The site on the bacterial protein YunG asks a binder to meet two kinds of chemistry at once. One part is a helical face rich in alanine, which offers little but methyl groups to pack against and has charged residues at its edges. The other is a stretch of loop, where acidic side chains and polar backbone groups lie beside a tryptophan and a valine. A binder has to cover the nonpolar surface without stripping water from polar groups that it cannot then satisfy.

The target sequence: MPGTVPEFGERLSKAWSSDTSSKWSVERPALGQCSVSALVVQDVFGGELLKTRVGDDWHFYNQIDGRRFDLTAEQFEGAVSYDDLPASREDAFSDTSPEQYKALRAALEL

The starting design, a helical minibinder of 88 residues: SVKAIAKALKKPFLAYLKLLMKEAKERAKKEKGPGKATKEEVAHRIIAKLSGFLVDALRKLMKQGKLSPSDAQGIHDYLISIARARLA

Computed backbone of the complex, before any changes:
Amino acid sequence: MPGTVPEFGERLSKAWSSDTSSKWSVERPALGQCSVSALVVQDVFGGELLKTRVGDDWHFYNQIDGRRFDLTAEQFEGAVSYDDLPASREDAFSDTSPEQYKALRAALEL
Amino acid sequence: SVKAIAKALKKPFLAYLKLLMKEAKERAKKEKGPGKATKEEVAHRIIAKLSGFLVDALRKLMKQGKLSPSDAQGIHDYLISIARARLA
């Protein structure tokens, strides 16, 4: 059993690194992590990928058992307006390299 | 000082790297078949754990006002570069 989505979020935050996002830093570990994280969360829990617009960028997150989970929301300084638009894995991979995806899965031992 | 902090962190960091490499070697002896982690995947696991160790320590120092974010990033990147070289 993989545990709950919020519990996985705690593991996820410890797995982020400069290998999983080019914007990672000690001060801002969640920057640039949304697409790679949403992909891995879907790998573990299933469900759907969602997206919304934040500024000029797409922000990716998850819908699992009909509930929204945004495990990288901390990267934003203000509130996010969630449009809950359907997203594909191809959409998420436009922002995440295969290498970044493999690095996150490895850090999580998946 | 920044140099003193980096020196104080380097010793436990390298000890942890050595432990992680030993554990990975022992784990590799047990793993067979298509589920076996590649050398690249093992390196990613080790780097993630080392980075987490550094981030925990560096964030505490930043909260105490003993280290700027810029210096914390520099120490992190320096020590991680040593680990990457040893894992290559």
């Amino acid at each position: 059993m993989p545990g709950t989505v919020p519990e996985f979020g705690e593991r996820l935050s410890k797995a982020w690194s400069s290998d999983t996002s080019s914007k990672w830093s000690v001060e801002r570990p969640a920057l640039g992590q949304c697409s790679v994280s949403a992909l891995v969360v879907q790998d573990v829990f299933g469900g759907e990928l969602l997206k919304t617009r934040v500024g000029d960028d797409w922000h990716f997150y998850n819908q699992i058992d009909g509930r929204r989970f945004d495990l990288t929301a901390e990267q934003f300084e203000g509130a996010v307006s969630y449009d809950d638009l359907p997203a594909s894995r191809e959409d998420a991979f436009s922002d995440t390299s295969p290498e970044q995806y493999k690095a996150l899965r490895a850090a999580l031992e998946l | 000082s920044v140099k003193a902090i980096a020196k104080a962190l380097k010793k436990p960091f390298l000890a942890y790297l050595k432990l992680l490499m030993k554990e990975a070697k022992e784990r590799a002896k047990k793993e067979k078949g298509p589920g076996k982690a590649t050398k690249e995947e093992v390196a990613h696991r080790i780097i993630a754990k080392l980075s987490g160790f550094l981030v925990d320590a560096l964030r505490k120092l930043m909260k105490q006002g003993k280290l700027s974010p810029s210096d914390a990033q520099g120490i992190h990147d320096y020590l991680i570069s040593i680990a990457r070289a040893r894992l290559a």

Every structure here is a model, and every statement about binding is a prediction drawn from it rather than a measurement. Each trial alters the incumbent, the best design so far, and its changes carry forward only if the variant takes over that role.

Trial 1 changes A to K at position 43, in the binder's second helix, where the alanine has no lasting contact with the target. The change is expected to leave affinity about the same. The lysine finds no partner either, and the starting design remains the incumbent.

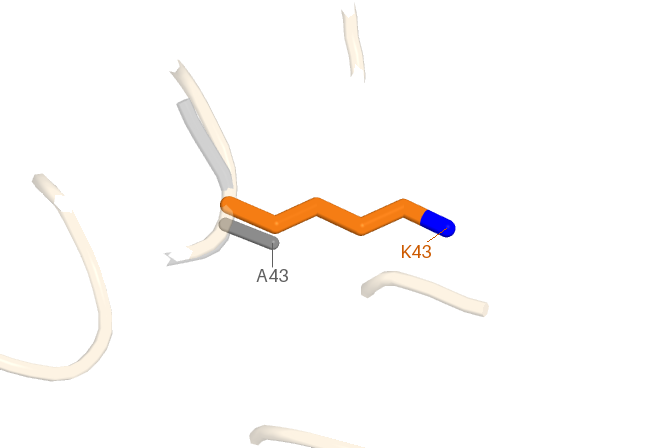
A to K at binder position 43, with the old side chain gray and the new one orange; target residues, blue in close-ups, are too distant to be drawn here. Throughout, dashed lines are the polar contacts of just the one model drawn; the description keeps to bonds found in a majority of the models.

Trial 2 changes A to W at position 48, where the alanine rests against target A107. This is predicted to impair binding. The tryptophan reaches target A103, A106 and A107 and hydrogen-bonds to D19. Although some contacts form elsewhere, binder H44 loses its hold on target D19, and binder E41 leaves target A106. The large ring probably makes room at its neighbours' expense.

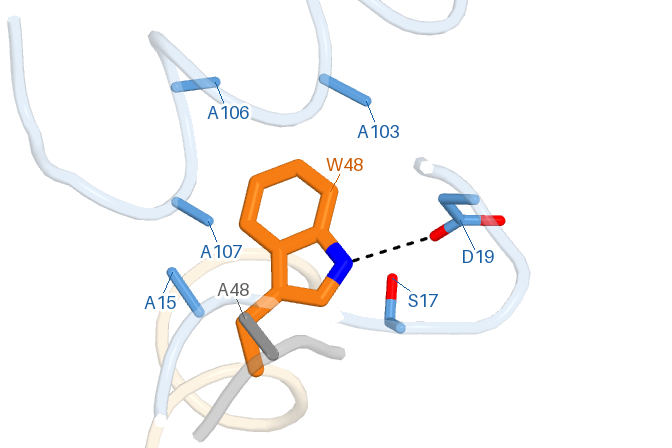
A to W at position 48, with target A15, S17, D19, A103, A106 and A107.

Trial 3 changes G to Y at position 52, a second-helix site with no consistent target contact. The change is expected to enhance affinity, and this variant becomes the incumbent. The tyrosine lies against target K14, and binder V55 gains contact with target V26. The ring plausibly covers the lysine's hydrocarbon stem, and replacing glycine may also steady the helix.

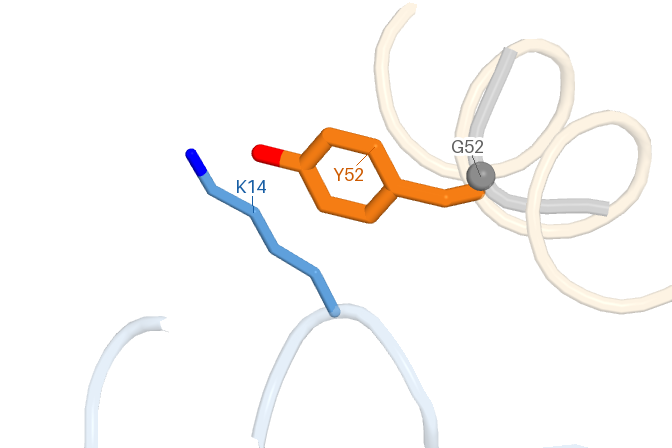
G to Y at position 52, with target K14.

In trial 4, K becomes A at position 3, a first-helix residue that does not engage the target. Predicted binding is essentially unchanged, so the lysine stays. The alanine makes no contact either. A close approach of like charges, binder E40 and target E99, disappears without evident benefit.

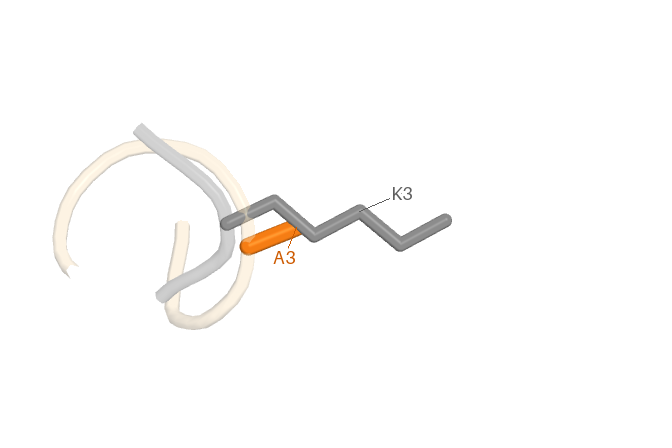
K to A at position 3, with no target residue near enough to draw.

Trial 5 changes Q to L at position 73, in the third helix. The glutamine sits against target S25 and hydrogen-bonds to the backbone of V26. This is predicted to impair binding severely. The variant cannot be placed reliably on the target, so its contacts are unknown, but leucine has no amide to satisfy that backbone, which is a likely cause.

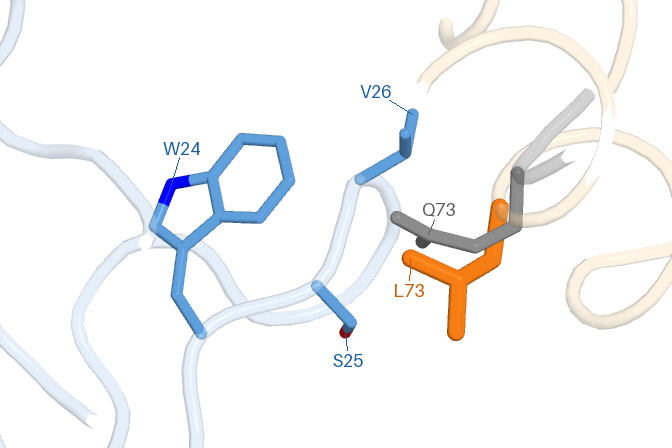
Q to L at position 73, with target W24, S25 and V26.

Trial 6 changes R to M at position 59, where the arginine hydrogen-bonds to the backbone of target V26 and E27. Affinity is expected to hold roughly steady, and the incumbent stands. Methionine settles against target V26, while binder R45 loses contact with target A106. Perhaps the nonpolar contact makes up for the bonds, or perhaps they contribute little.

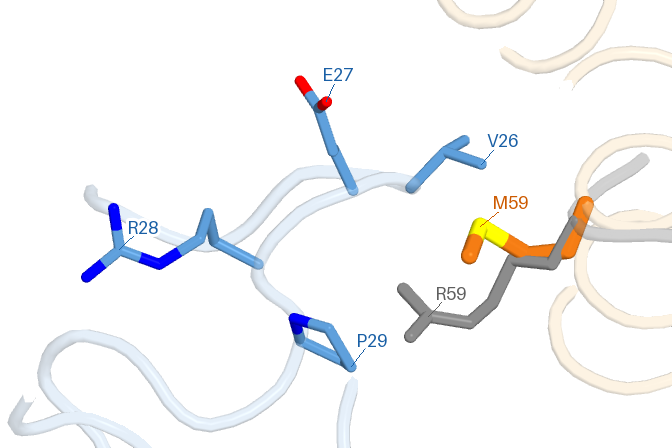
R to M at position 59, with target V26, E27, R28 and P29.

Trial 7 changes R to H at position 84, whose arginine forms a salt bridge from the third helix to target D19. The change is expected to reduce affinity sharply. Histidine only grazes the aspartate. Being shorter and mostly uncharged, it presumably cannot replace the ion pair.

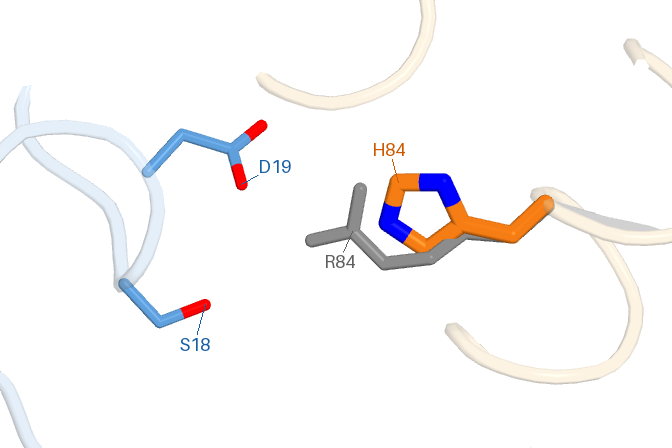
R to H at position 84, with target S18 and D19.

Trial 8 combines R to W at position 45 with Q to L at position 73. The arginine lies against target A106 and E109, and the glutamine meets target S25 and V26. The pair is predicted to impair binding greatly, and no dependable arrangement of the complex emerges. Since the leucine does similar damage alone, this says little about the tryptophan.

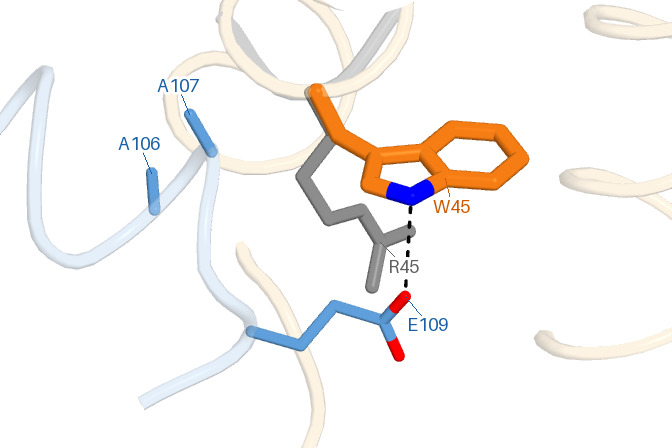
R to W at position 45, with target A106, A107 and E109.

In trial 9, Y becomes F at position 52, where the tyrosine contacts target K14. Binding is predicted to stay much the same, and the tyrosine is retained. Phenylalanine makes the same contact, which suggests that the hydroxyl is dispensable.

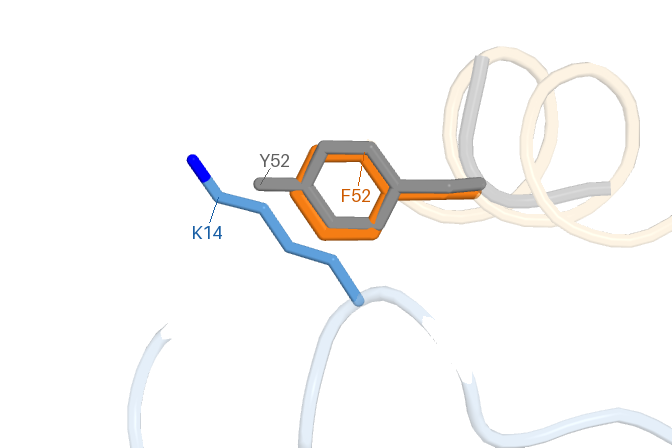
Y to F at position 52, with target K14.

Trial 10 changes L to K at position 58 and P to G at position 69. The leucine touches target V26 and the proline target E27. Together the changes are expected to reduce affinity by a wide margin, and the binder's placement becomes uncertain. A charge beside the valine could be costly, as could a more flexible backbone, but the two effects cannot be separated.

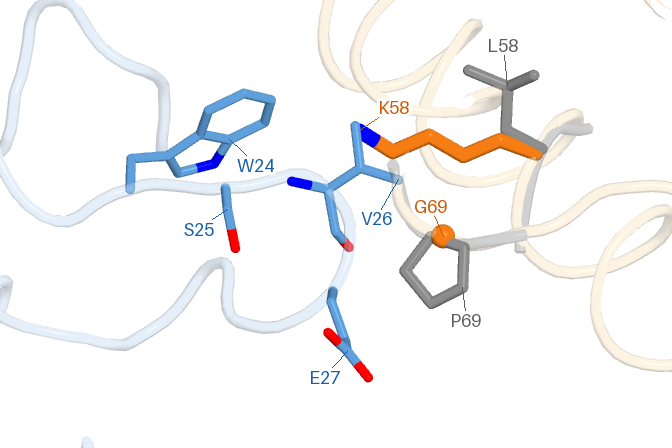
L to K at position 58 and P to G at position 69, overlaid on the earlier design's pose, with target W24, S25, V26 and E27.

Trial 11 pairs R to F at position 59 with Q to M at position 73. Both original side chains hydrogen-bond to the target backbone at V26, and the arginine also at E27. This is predicted to impair binding heavily. There is no trustworthy model of the contacts. Loss of the glutamine's amide would fit trial 5, though the phenylalanine may share the blame.

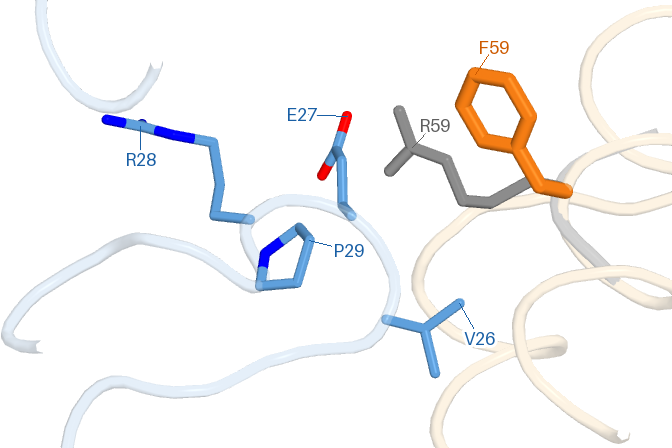
R to F at position 59, overlaid on the earlier design's pose, with target V26, E27, R28 and P29.

Trial 12 changes A to K at position 43 and R to F at position 45. The alanine has no regular partner, while the arginine lies against target A106 and E109. The combination is predicted to improve binding, and both changes pass into the new incumbent. Phenylalanine contacts target A107 and E109, and the lysine stays unengaged. Binder E40 also parts from target E99, as it does to no effect in trial 4. Because the lysine alone is neutral in trial 1, the likelier contributor is the ring, which should suit the alanine-rich surface.

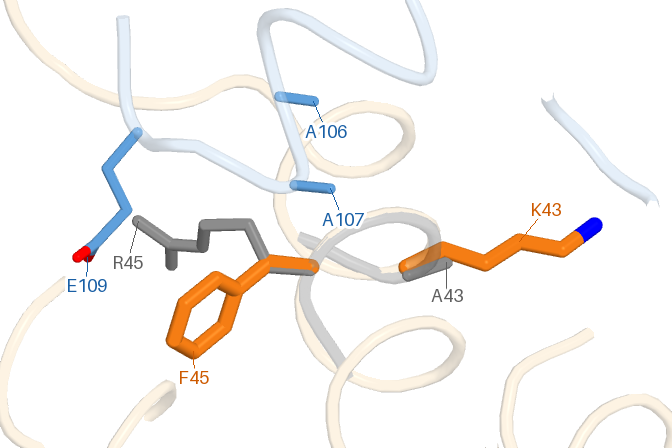
R to F at position 45 and A to K at position 43, with target A106, A107 and E109.

Trial 13 repeats K to A at position 3, still outside the interface in this incumbent. Again, no real shift in affinity is expected. The alanine picks up no contact and is not adopted.

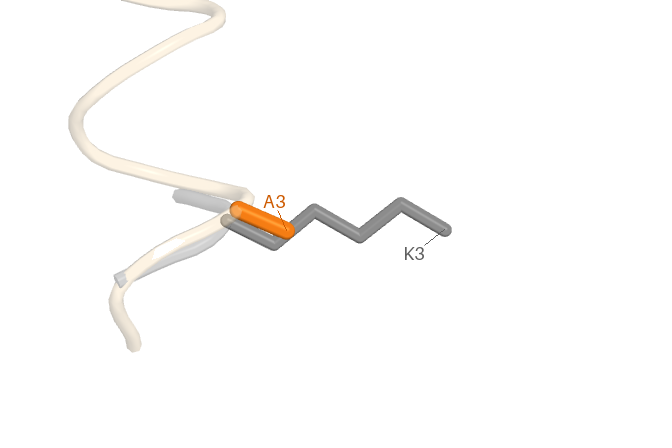
K to A at position 3, with no target residue close enough to show.

Trial 14 changes Y to R at position 52, next to target K14, and Q to I at position 73, next to target S25 and V26. The pair is expected to reduce affinity drastically, and the modelled complex is too uncertain to read. Arginine might repel the target's lysine, and isoleucine cannot make the glutamine's hydrogen bond, so either or both could be responsible.

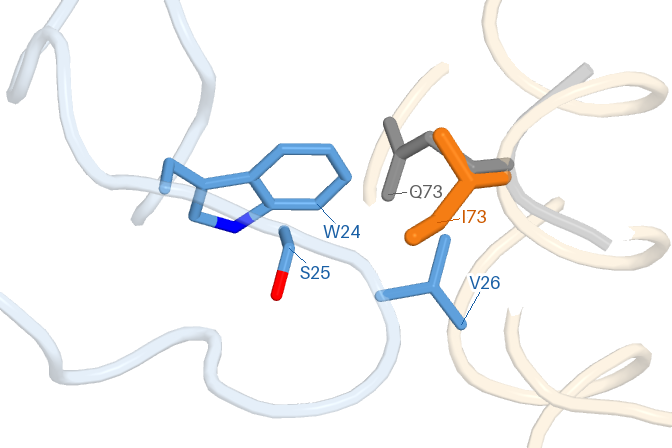
Q to I at position 73, with target W24, S25 and V26.

In trial 15, H becomes Y at position 44. The histidine hydrogen-bonds to target D19 and nestles against D19, A103 and A106. The change is predicted to improve binding and joins the incumbent. Tyrosine touches the same residues without the hydrogen bond, so the contacts alone do not explain the gain. Its larger ring may cover the alanines more fully.

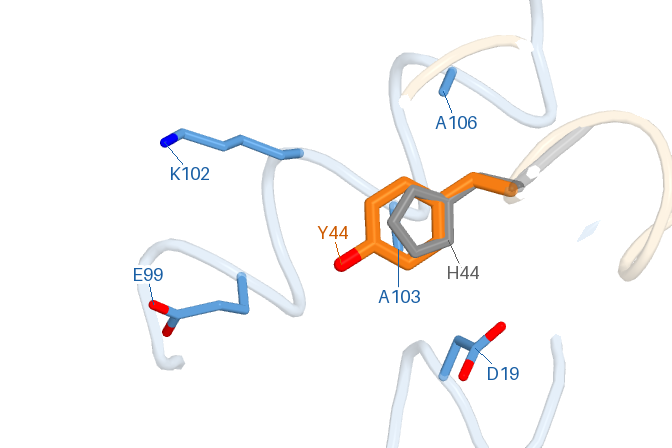
H to Y at position 44, with target D19, E99, K102, A103 and A106.

Trial 16 changes F to I at position 45, where the ring meets target A107 and E109. This is expected to reduce affinity. Isoleucine keeps target E109 but touches A106 in place of A107, and binder K49 gains a salt bridge to target E109. That bridge apparently does not compensate, and a flat ring may fit here better than a shorter, branched side chain.

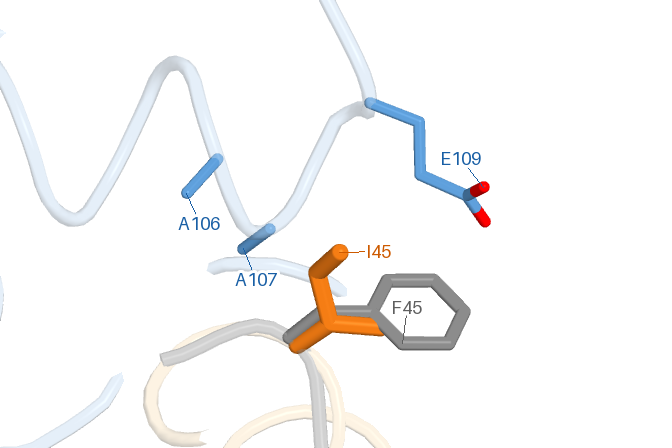
F to I at position 45, with target A106, A107 and E109.

Trial 17 changes R to V at position 84, the salt-bridge partner of target D19. The change is predicted to impair binding. Valine makes no persistent contact with the target, and as with histidine, the missing ion pair is the probable reason.

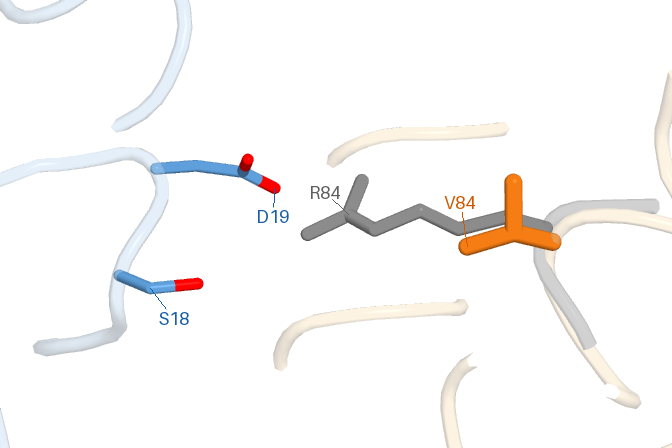
R to V at position 84, with target S18 and D19.

Trial 18 changes H to F at position 76, where the histidine leans on target W24 and V26. This is expected to reduce affinity. Phenylalanine keeps both contacts, and binder A48, V55 and R84 gain contacts with target A15, V26 and S18 respectively, but binder R59 loses its hydrogen bonds to the loop. Those bonds are given up harmlessly in trial 6, so the explanation is incomplete. The smaller, more polar histidine may simply sit better here.

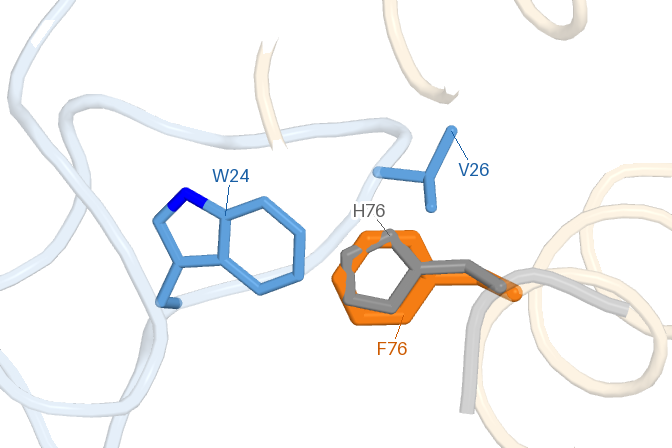
H to F at position 76, with target W24 and V26.

The best design is the incumbent from trial 15, which carries A to K at position 43, H to Y at position 44, R to F at position 45 and G to Y at position 52. Together these are predicted to improve binding greatly over the start, and the interface is modelled with confidence.

Its sequence: SVKAIAKALKKPFLAYLKLLMKEAKERAKKEKGPGKATKEEVKYFIIAKLSYFLVDALRKLMKQGKLSPSDAQGIHDYLISIARARLA

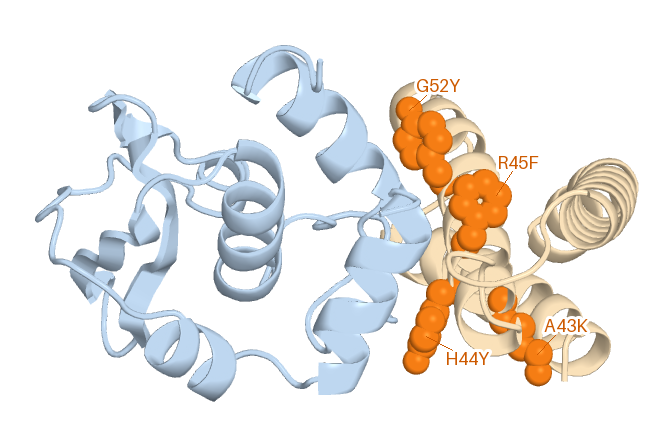
The whole final complex, with the target pale blue, the binder pale orange and the side chains that differ from the start as orange spheres.

Against the target's helices, the predictions favor aromatic rings from the binder's second helix: tyrosine at 44 over target A103 and A106, phenylalanine at 45 against A107 and E109, and either tyrosine or phenylalanine at 52 beside K14. Shape appears to count as well as hydrophobicity, since isoleucine at 45 and tryptophan in place of the small alanine at 48 are both disfavored. Binder positions 3 and 43 seem to matter little.

Against the target's loop, the predictions favor keeping polar partners: arginine at binder position 84 for target D19, glutamine at 73 for the backbone of target V26, and histidine rather than phenylalanine at 76. Position 59 accepts methionine as well as arginine, while binder L58 and P69, tested only together, are safest left alone. The clearest things to avoid are giving up the salt bridge at 84 and putting a nonpolar side chain at 73, where every variant carrying one is predicted to bind far more weakly.